The target is a putative HTH-type transcriptional regulator from Burkholderiaceae.

Target sequence: MTATLLQETCDRLIGQAKTSVGVSGEVYQVLLRKPGEFPDMEVVADALSMRSRALRRRLESEGTSFVAIVDDVRCSLATEYLKTTRMSTKDIAMLLGFSDPANFRRALKRWTAKGPGELRR

Starting minibinder: SGDGGEDDARAMELAMQLVDVRVNIRILRNFYEAVEASDMDGEEKERDLRKLRNAIRQFQRLERELERQQ

Folding the sequences together gives this model.
């Protein structure tokens, strides 16, 4: 399957799953389209045709935050890449927008209490 | 060598596509659990759970198709 066809399919399926519970799902969708390009809140709010302050308030009312969603996406991708691919820890770190592998390892330990080697097991 | 490099790149792309699909499934399951546990009731809750369940099933079909290509 081509990357373009996969992306269009995923976008359609996520859109069909839209619920009455708010904008958190839309933020997840934006972040998952280009995993190495974790845009800041202002860019994401613009993509959703919202002001940043309004997006922040909506996410807060949903019990979350933009930072929490970015961390959840990065953690989920990191864990899956480590468990199911042979991609190096350095390459995973760069894919997820970390400036160096040491920062990635610290974040991974914070999120999962485990290092890359433990997660590959 | 060079030809092996393109085959390796394609295999990695497929693996990355599987990662994306699997992470989407996990995120949708989390939303399903949140709606299920909410004090939302009646037709609205049932409608949202049905939408989430249907999307999860379609992503799972996509996951199986991609796995077949490995």

Every structure here, and every gain, loss or tie, was computed rather than measured.

With I27F and N30R in place, the binder was predicted to outperform the starting design. On the binder's first helix, I27 had reached only target Y28, whereas the phenylalanine also lay against L32, D72, V73 and S76. Position 30 went from no stable contact to a salt bridge with target D72. Either the wider packing or the charge pair could explain the gain, and both edits were carried forward as the incumbent.

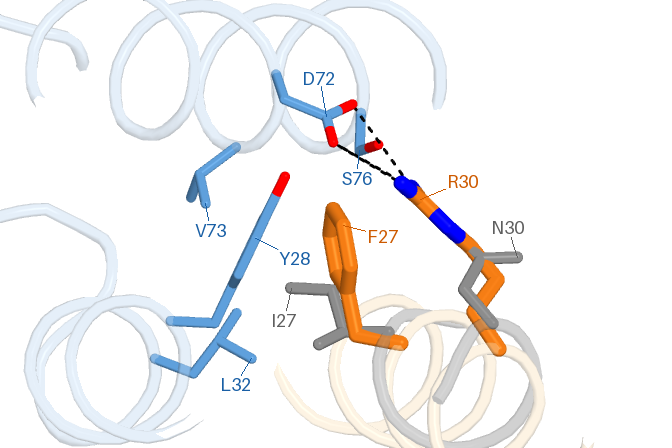
I27F and N30R beside target Y28, L32, D72, V73 and S76, with old side chains gray, new ones orange and target residues blue. Here and below, any dashes link polar atoms that lie close in one sampled model; the text counts only contacts that most of the models share.

Against that incumbent, F27T, F31K and D48N sharply lowered predicted affinity. Threonine kept only target Y28, and lysine gave up F31's contact with that same ring. On the second helix, N48 lost the aspartate's hydrogen bonds to target S20. Stripping both aromatics probably left the surface around target Y28 poorly covered.

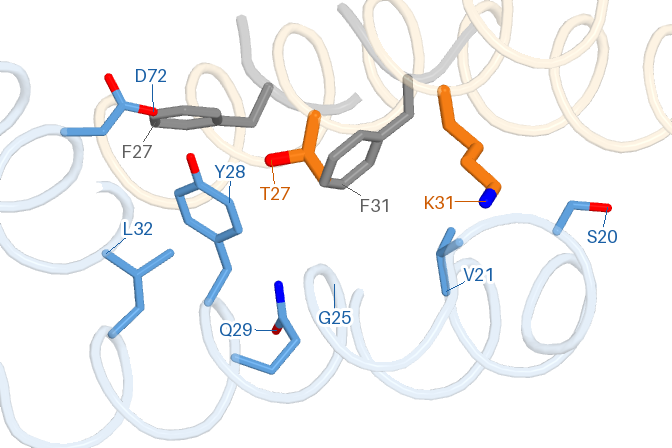
F27T and F31K near target V21, Y28, L32 and D72.

The binder bearing F27V, F31I and Q69R was expected to stick far worse than the incumbent. Valine reached target Y28 and L32 but missed D72, V73 and S76, while I31 touched V21 instead of Y28. R69 lost a hydrogen bond to the target's M1 backbone. Positions 27 and 31 stayed hydrophobic, which suggests that greasiness alone was not enough.

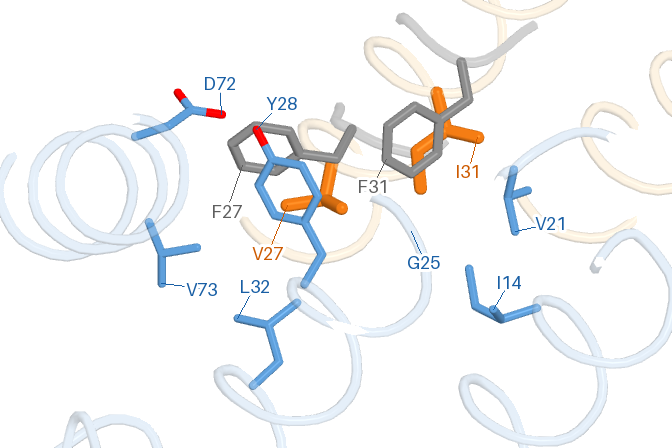
F27V and F31I near target V21, Y28, L32 and V73.

With F27L, E44D and L66Y, the modelled binder fell far short of the incumbent. Leucine, like valine, held only target Y28 and L32, apparently lacking the ring's reach. The shorter D44 lost its hydrogen bond to target S20, and Y66's new contact with target L6 evidently did not compensate.

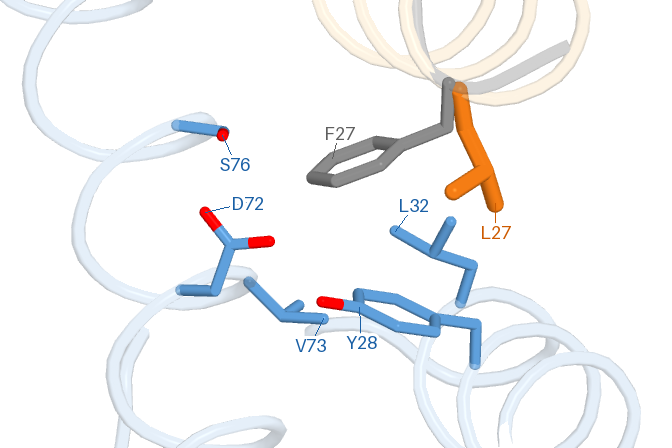
F27L beside target Y28, L32, D72, V73 and S76.

V19T and F59I together caused a large drop in predicted affinity, and the variant could not be placed reliably on the target. V19 had rested against target E80 and Y81, and F59 against C10, L13 and I14. Adding a hydroxyl at one packed position and removing a ring from the other may have weakened both helices' grip.

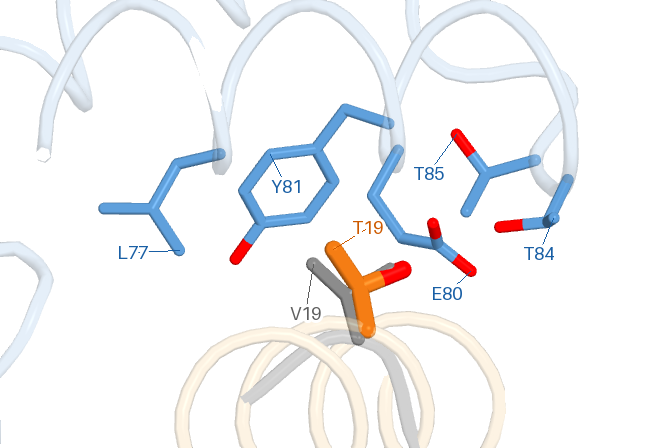
V19T near target L77, E80 and Y81, with the variant overlaid on the earlier design's pose.

The variant carrying M12Q, L52I and F59W was predicted to stick much worse than the incumbent, and it docked differently. Q12 lost the methionine's contact with target M87, I52 moved from target T19 to L5, and W59 sat by target T4 and Q7. Tryptophan may have been too bulky for the phenylalanine's site, though it was not tested alone.

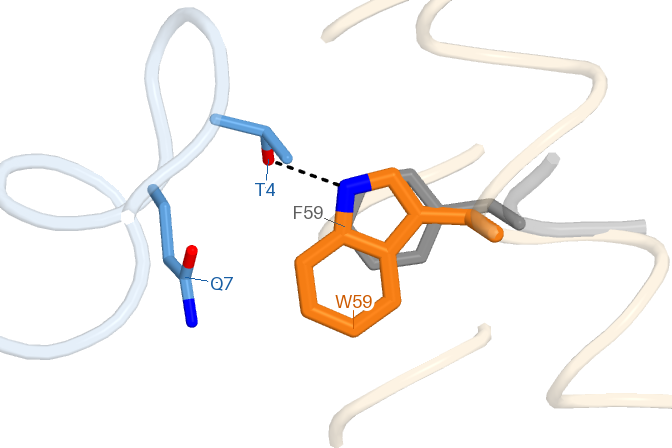
F59W near target T4 and Q7, with the old binder overlaid on the new pose.

With V19A and E44T, the binder underperformed the incumbent by a wide predicted margin. Alanine still touched target E80 and Y81 and added T84, but binder M16 slipped off target Y81, and T44 lost the hydrogen bond to target S20. A lone methyl may fill the site poorly, although the contacts explain so large a loss only in part.

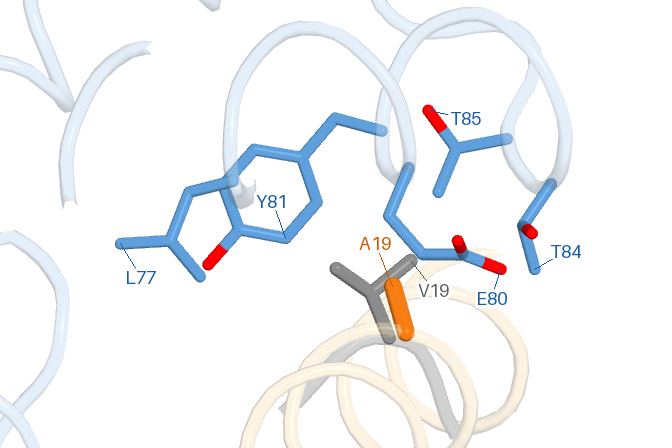
V19A near target E80, Y81 and T84.

Relative to the incumbent, M16I, D20T and K51I raised predicted affinity. I16 kept target Y81 and L95 while trading M87 for the loop residue P35. T20 retained the aspartate's contact with target P35 and added L6. On the second helix, I51 settled against target Q16 and A17, which lysine had only grazed. Removing charges beside largely nonpolar surfaces plausibly made them easier to bury. All three edits joined F27 and R30 in the new incumbent.

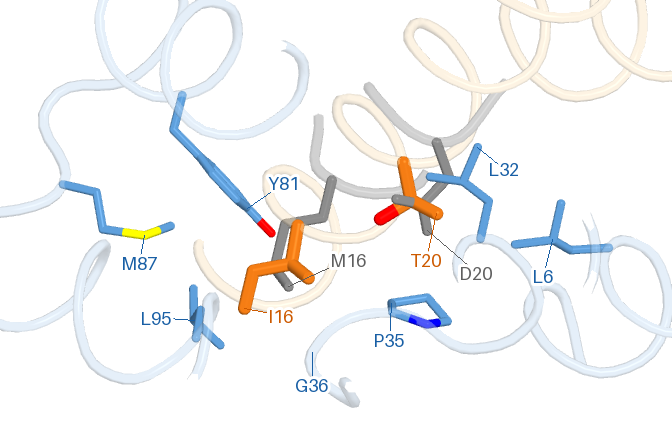
M16I and D20T among target L6, P35, Y81, M87 and L95.

The binder bearing R22E and R26S was expected to stick far worse than this incumbent, and no dependable binding mode emerged. R22 had lain against target E80, and R26 had formed a salt bridge with it. The edits removed both positive charges and put an acid near that glutamate, so unfavorable electrostatics is a likely cause.

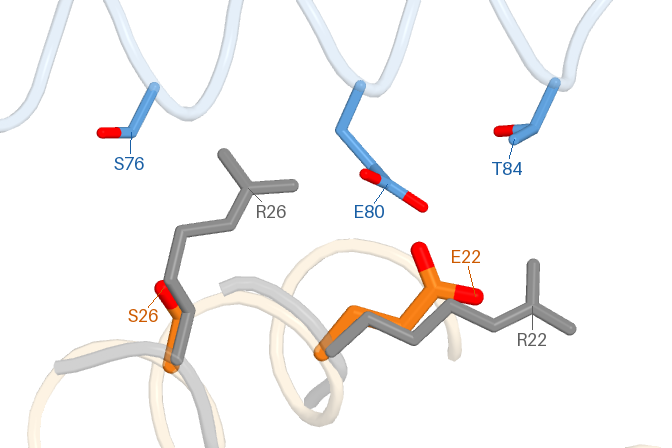
R22E and R26S near target S76, E80 and T84, with the variant overlaid on the earlier design's pose.

With I16L, R22A and F27P, the binder fell far below the incumbent in predicted binding, and its placement was uncertain. Leucine reshaped the side chain facing target P35, Y81 and L95, and alanine cut back the one on E80. Proline removed the ring by target Y28 and, lacking a backbone NH, could also have disrupted the first helix.

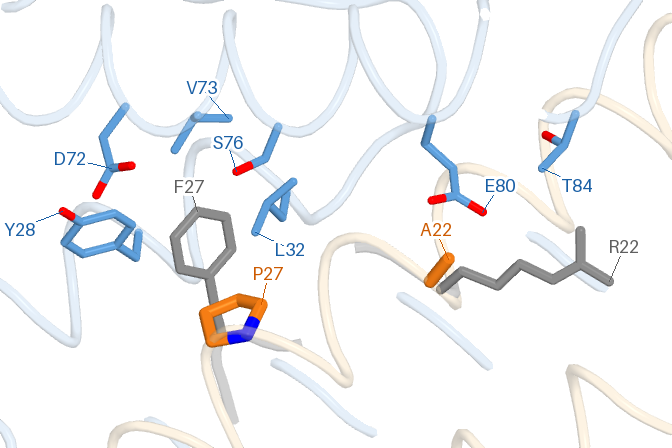
F27P and R22A near target Y28, L32 and E80, with the variant overlaid on the earlier design's pose.

I16Y and F31Y lowered computed affinity steeply, and the binder shifted on the target. Y16 kept target P35 but lost Y81 and L95. Y31 left target G25 and Y28 and hydrogen-bonded to S24, E62 and the V21 backbone. Those bonds apparently could not replace the lost packing, and tyrosine may be too large at position 16.

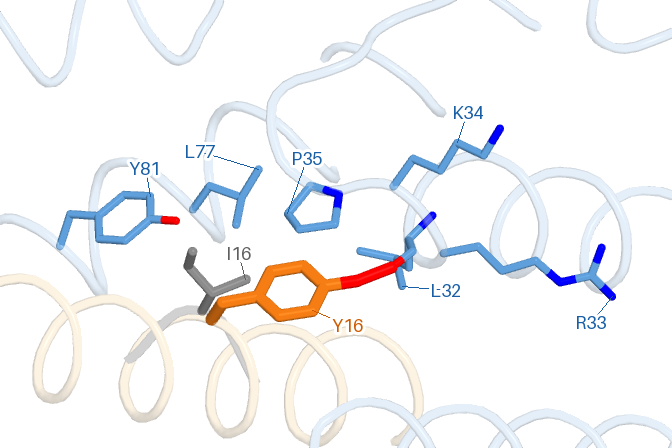
I16Y near target L32, P35 and Y81, with the old binder overlaid on the new pose.

The variant with N24K, R26A and V35I was predicted to stick much worse than the incumbent, in a different pose. K24 exchanged a hydrogen bond to the target's L32 backbone for a salt bridge with D11. A26 lost the bridge to target E80, and position 35 moved from near target S20 to T85. Losing those polar anchors may have allowed the rearrangement.

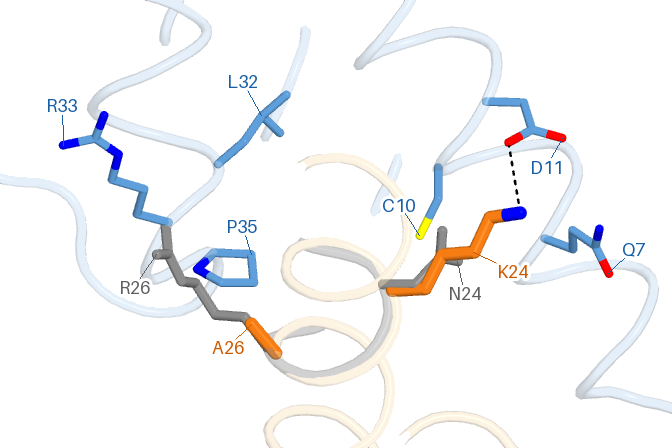
N24K and R26A near target D11, L32 and P35, with the old binder overlaid on the new pose.

With I16M and F27R, the modelled binder underperformed the incumbent. Methionine kept the isoleucine's partners, but arginine held only target Y28 and formed no salt bridge with nearby D72. The contacts point toward the missing ring, although the other edit also reversed part of the earlier gain's set of changes.

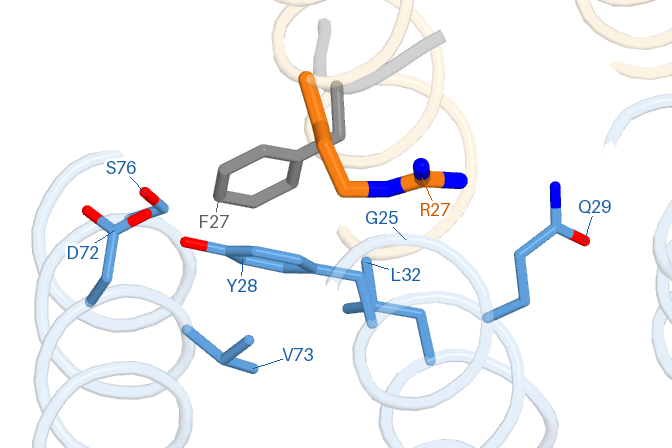
F27R beside target Y28, L32, D72 and V73.

Measured against the incumbent's prediction, A15L, V21Y and L62F lowered expected affinity. L15 gained target T85 and M87, Y21 merely brushed target A3, and F62 kept target L6 but lost L5. Binder I16 also came off target P35, so the extra bulk may have disturbed the existing fit.

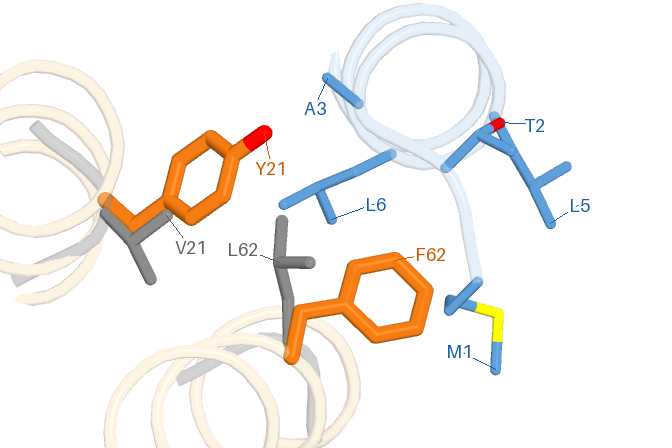
L62F and V21Y near target A3, L5 and L6.

The binder bearing I16M and F27Y was predicted to stick worse than the incumbent. Tyrosine kept most of the phenylalanine's partners and hydrogen-bonded to target D72 and S76, but lost V73, while M16 lost target P35. Burying a hydroxyl may have cost more than those bonds returned, though the methionine could share the blame.

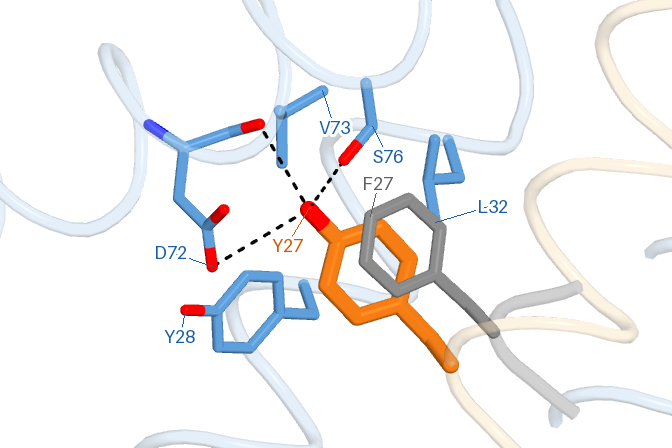
F27Y beside target Y28, L32, D72, V73 and S76.

With V21I and E44K, the binder roughly matched the incumbent in predicted binding. Position 21 lost only a glancing contact with target L6. E44 no longer bonded to target S20 in this incumbent, and like the lysine it only skimmed T19, which probably explains why a charge reversal was tolerated. The edits were not kept.

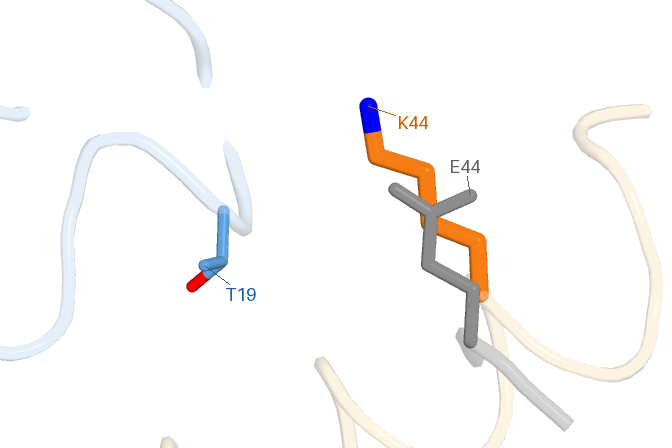
E44K near target T19.

N24Q, D48S and L66E kept predicted affinity near baseline, leaving the incumbent in place. Q24 still touched target L32 but hydrogen-bonded to Q29 instead, S48 preserved the bond to target S20, and E66 added one to target T2. Positions 24 and 48 thus seemed to accept other polar residues that still found a partner.

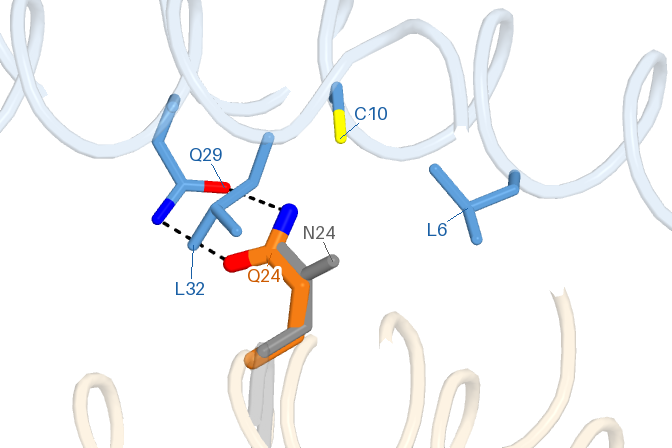
N24Q near target Q29 and L32.

The variant carrying I51S and Q58R was expected to stick about as well as the incumbent and did not replace it. Serine kept target Q16 but lost A17, suggesting that isoleucine was not essential there. R58 replaced a hydrogen bond to target R12 with a nearby like charge, and the contacts do not explain why that was tolerated.

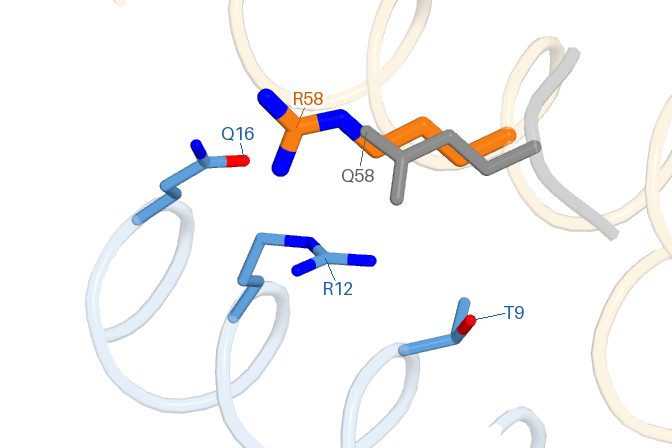
Q58R near target T9, R12 and Q16.

With L28Y, V35L and F59L, the modelled binder again about equalled the incumbent, which stayed. Binder Y28 kept target L13 and added a hydrogen bond to Q29, while L35 leaned on target S20. L59 touched target L13 in place of L6, T9 and C10. Either leucine sufficed there or the other edits offset a loss.

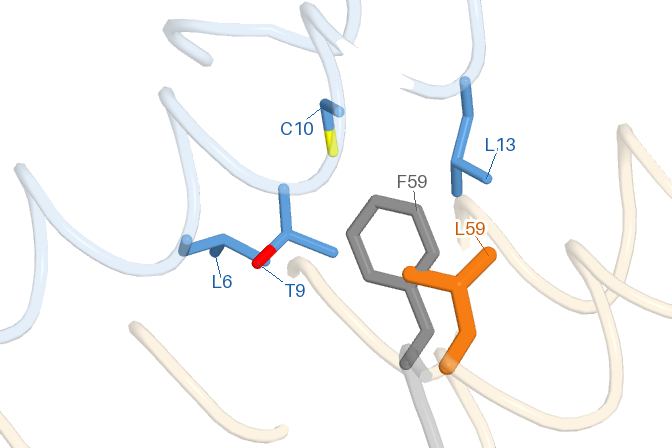
F59L near target L6, T9, C10 and L13.

The best design overall combined M16I, D20T, I27F, N30R and K51I, with a confidently modelled interface and better predicted binding than the start.

Final sequence: SGDGGEDDARAMELAIQLVTVRVNIRFLRRFYEAVEASDMDGEEKERDLRILRNAIRQFQRLERELERQQ

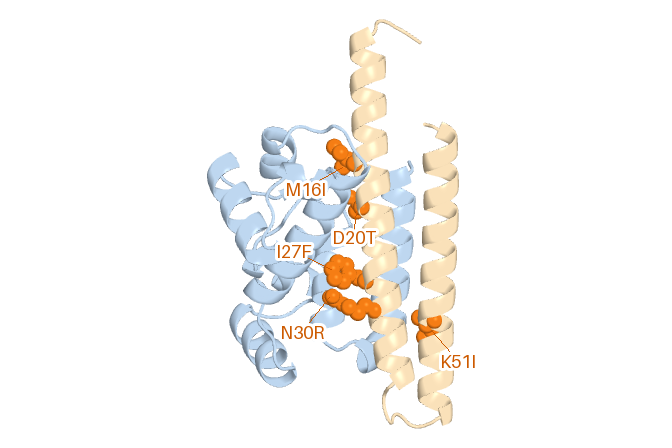
The final complex, with the target pale blue, the binder pale orange and side chains that differ from the start as orange spheres.

For this target, the predictions favor an interface led by the binder's first helix. They favor phenylalanine at 27, spanning target Y28, L32 and V73, and at 31, against target V21, G25 and Y28. Arginines at 22 and 26 suit target E80, and one at 30 suits D72. Isoleucine at 16, valine at 19 and threonine at 20 cover the region around target Y81, L95 and P35. On the second helix, the favored pattern is phenylalanine or perhaps leucine at 59, leucine at 62, and a hydrogen-bonding residue at 48 for target S20. Positions 44, 51, 58 and 66 looked more forgiving in the final background.

The predictions disfavor replacing either F27 or F31, removing the positive charges near target E80, making position 19 smaller or polar, and putting tyrosine at 16 or tryptophan at 59. Since every variant combined edits, these preferences remain inferences about individual positions.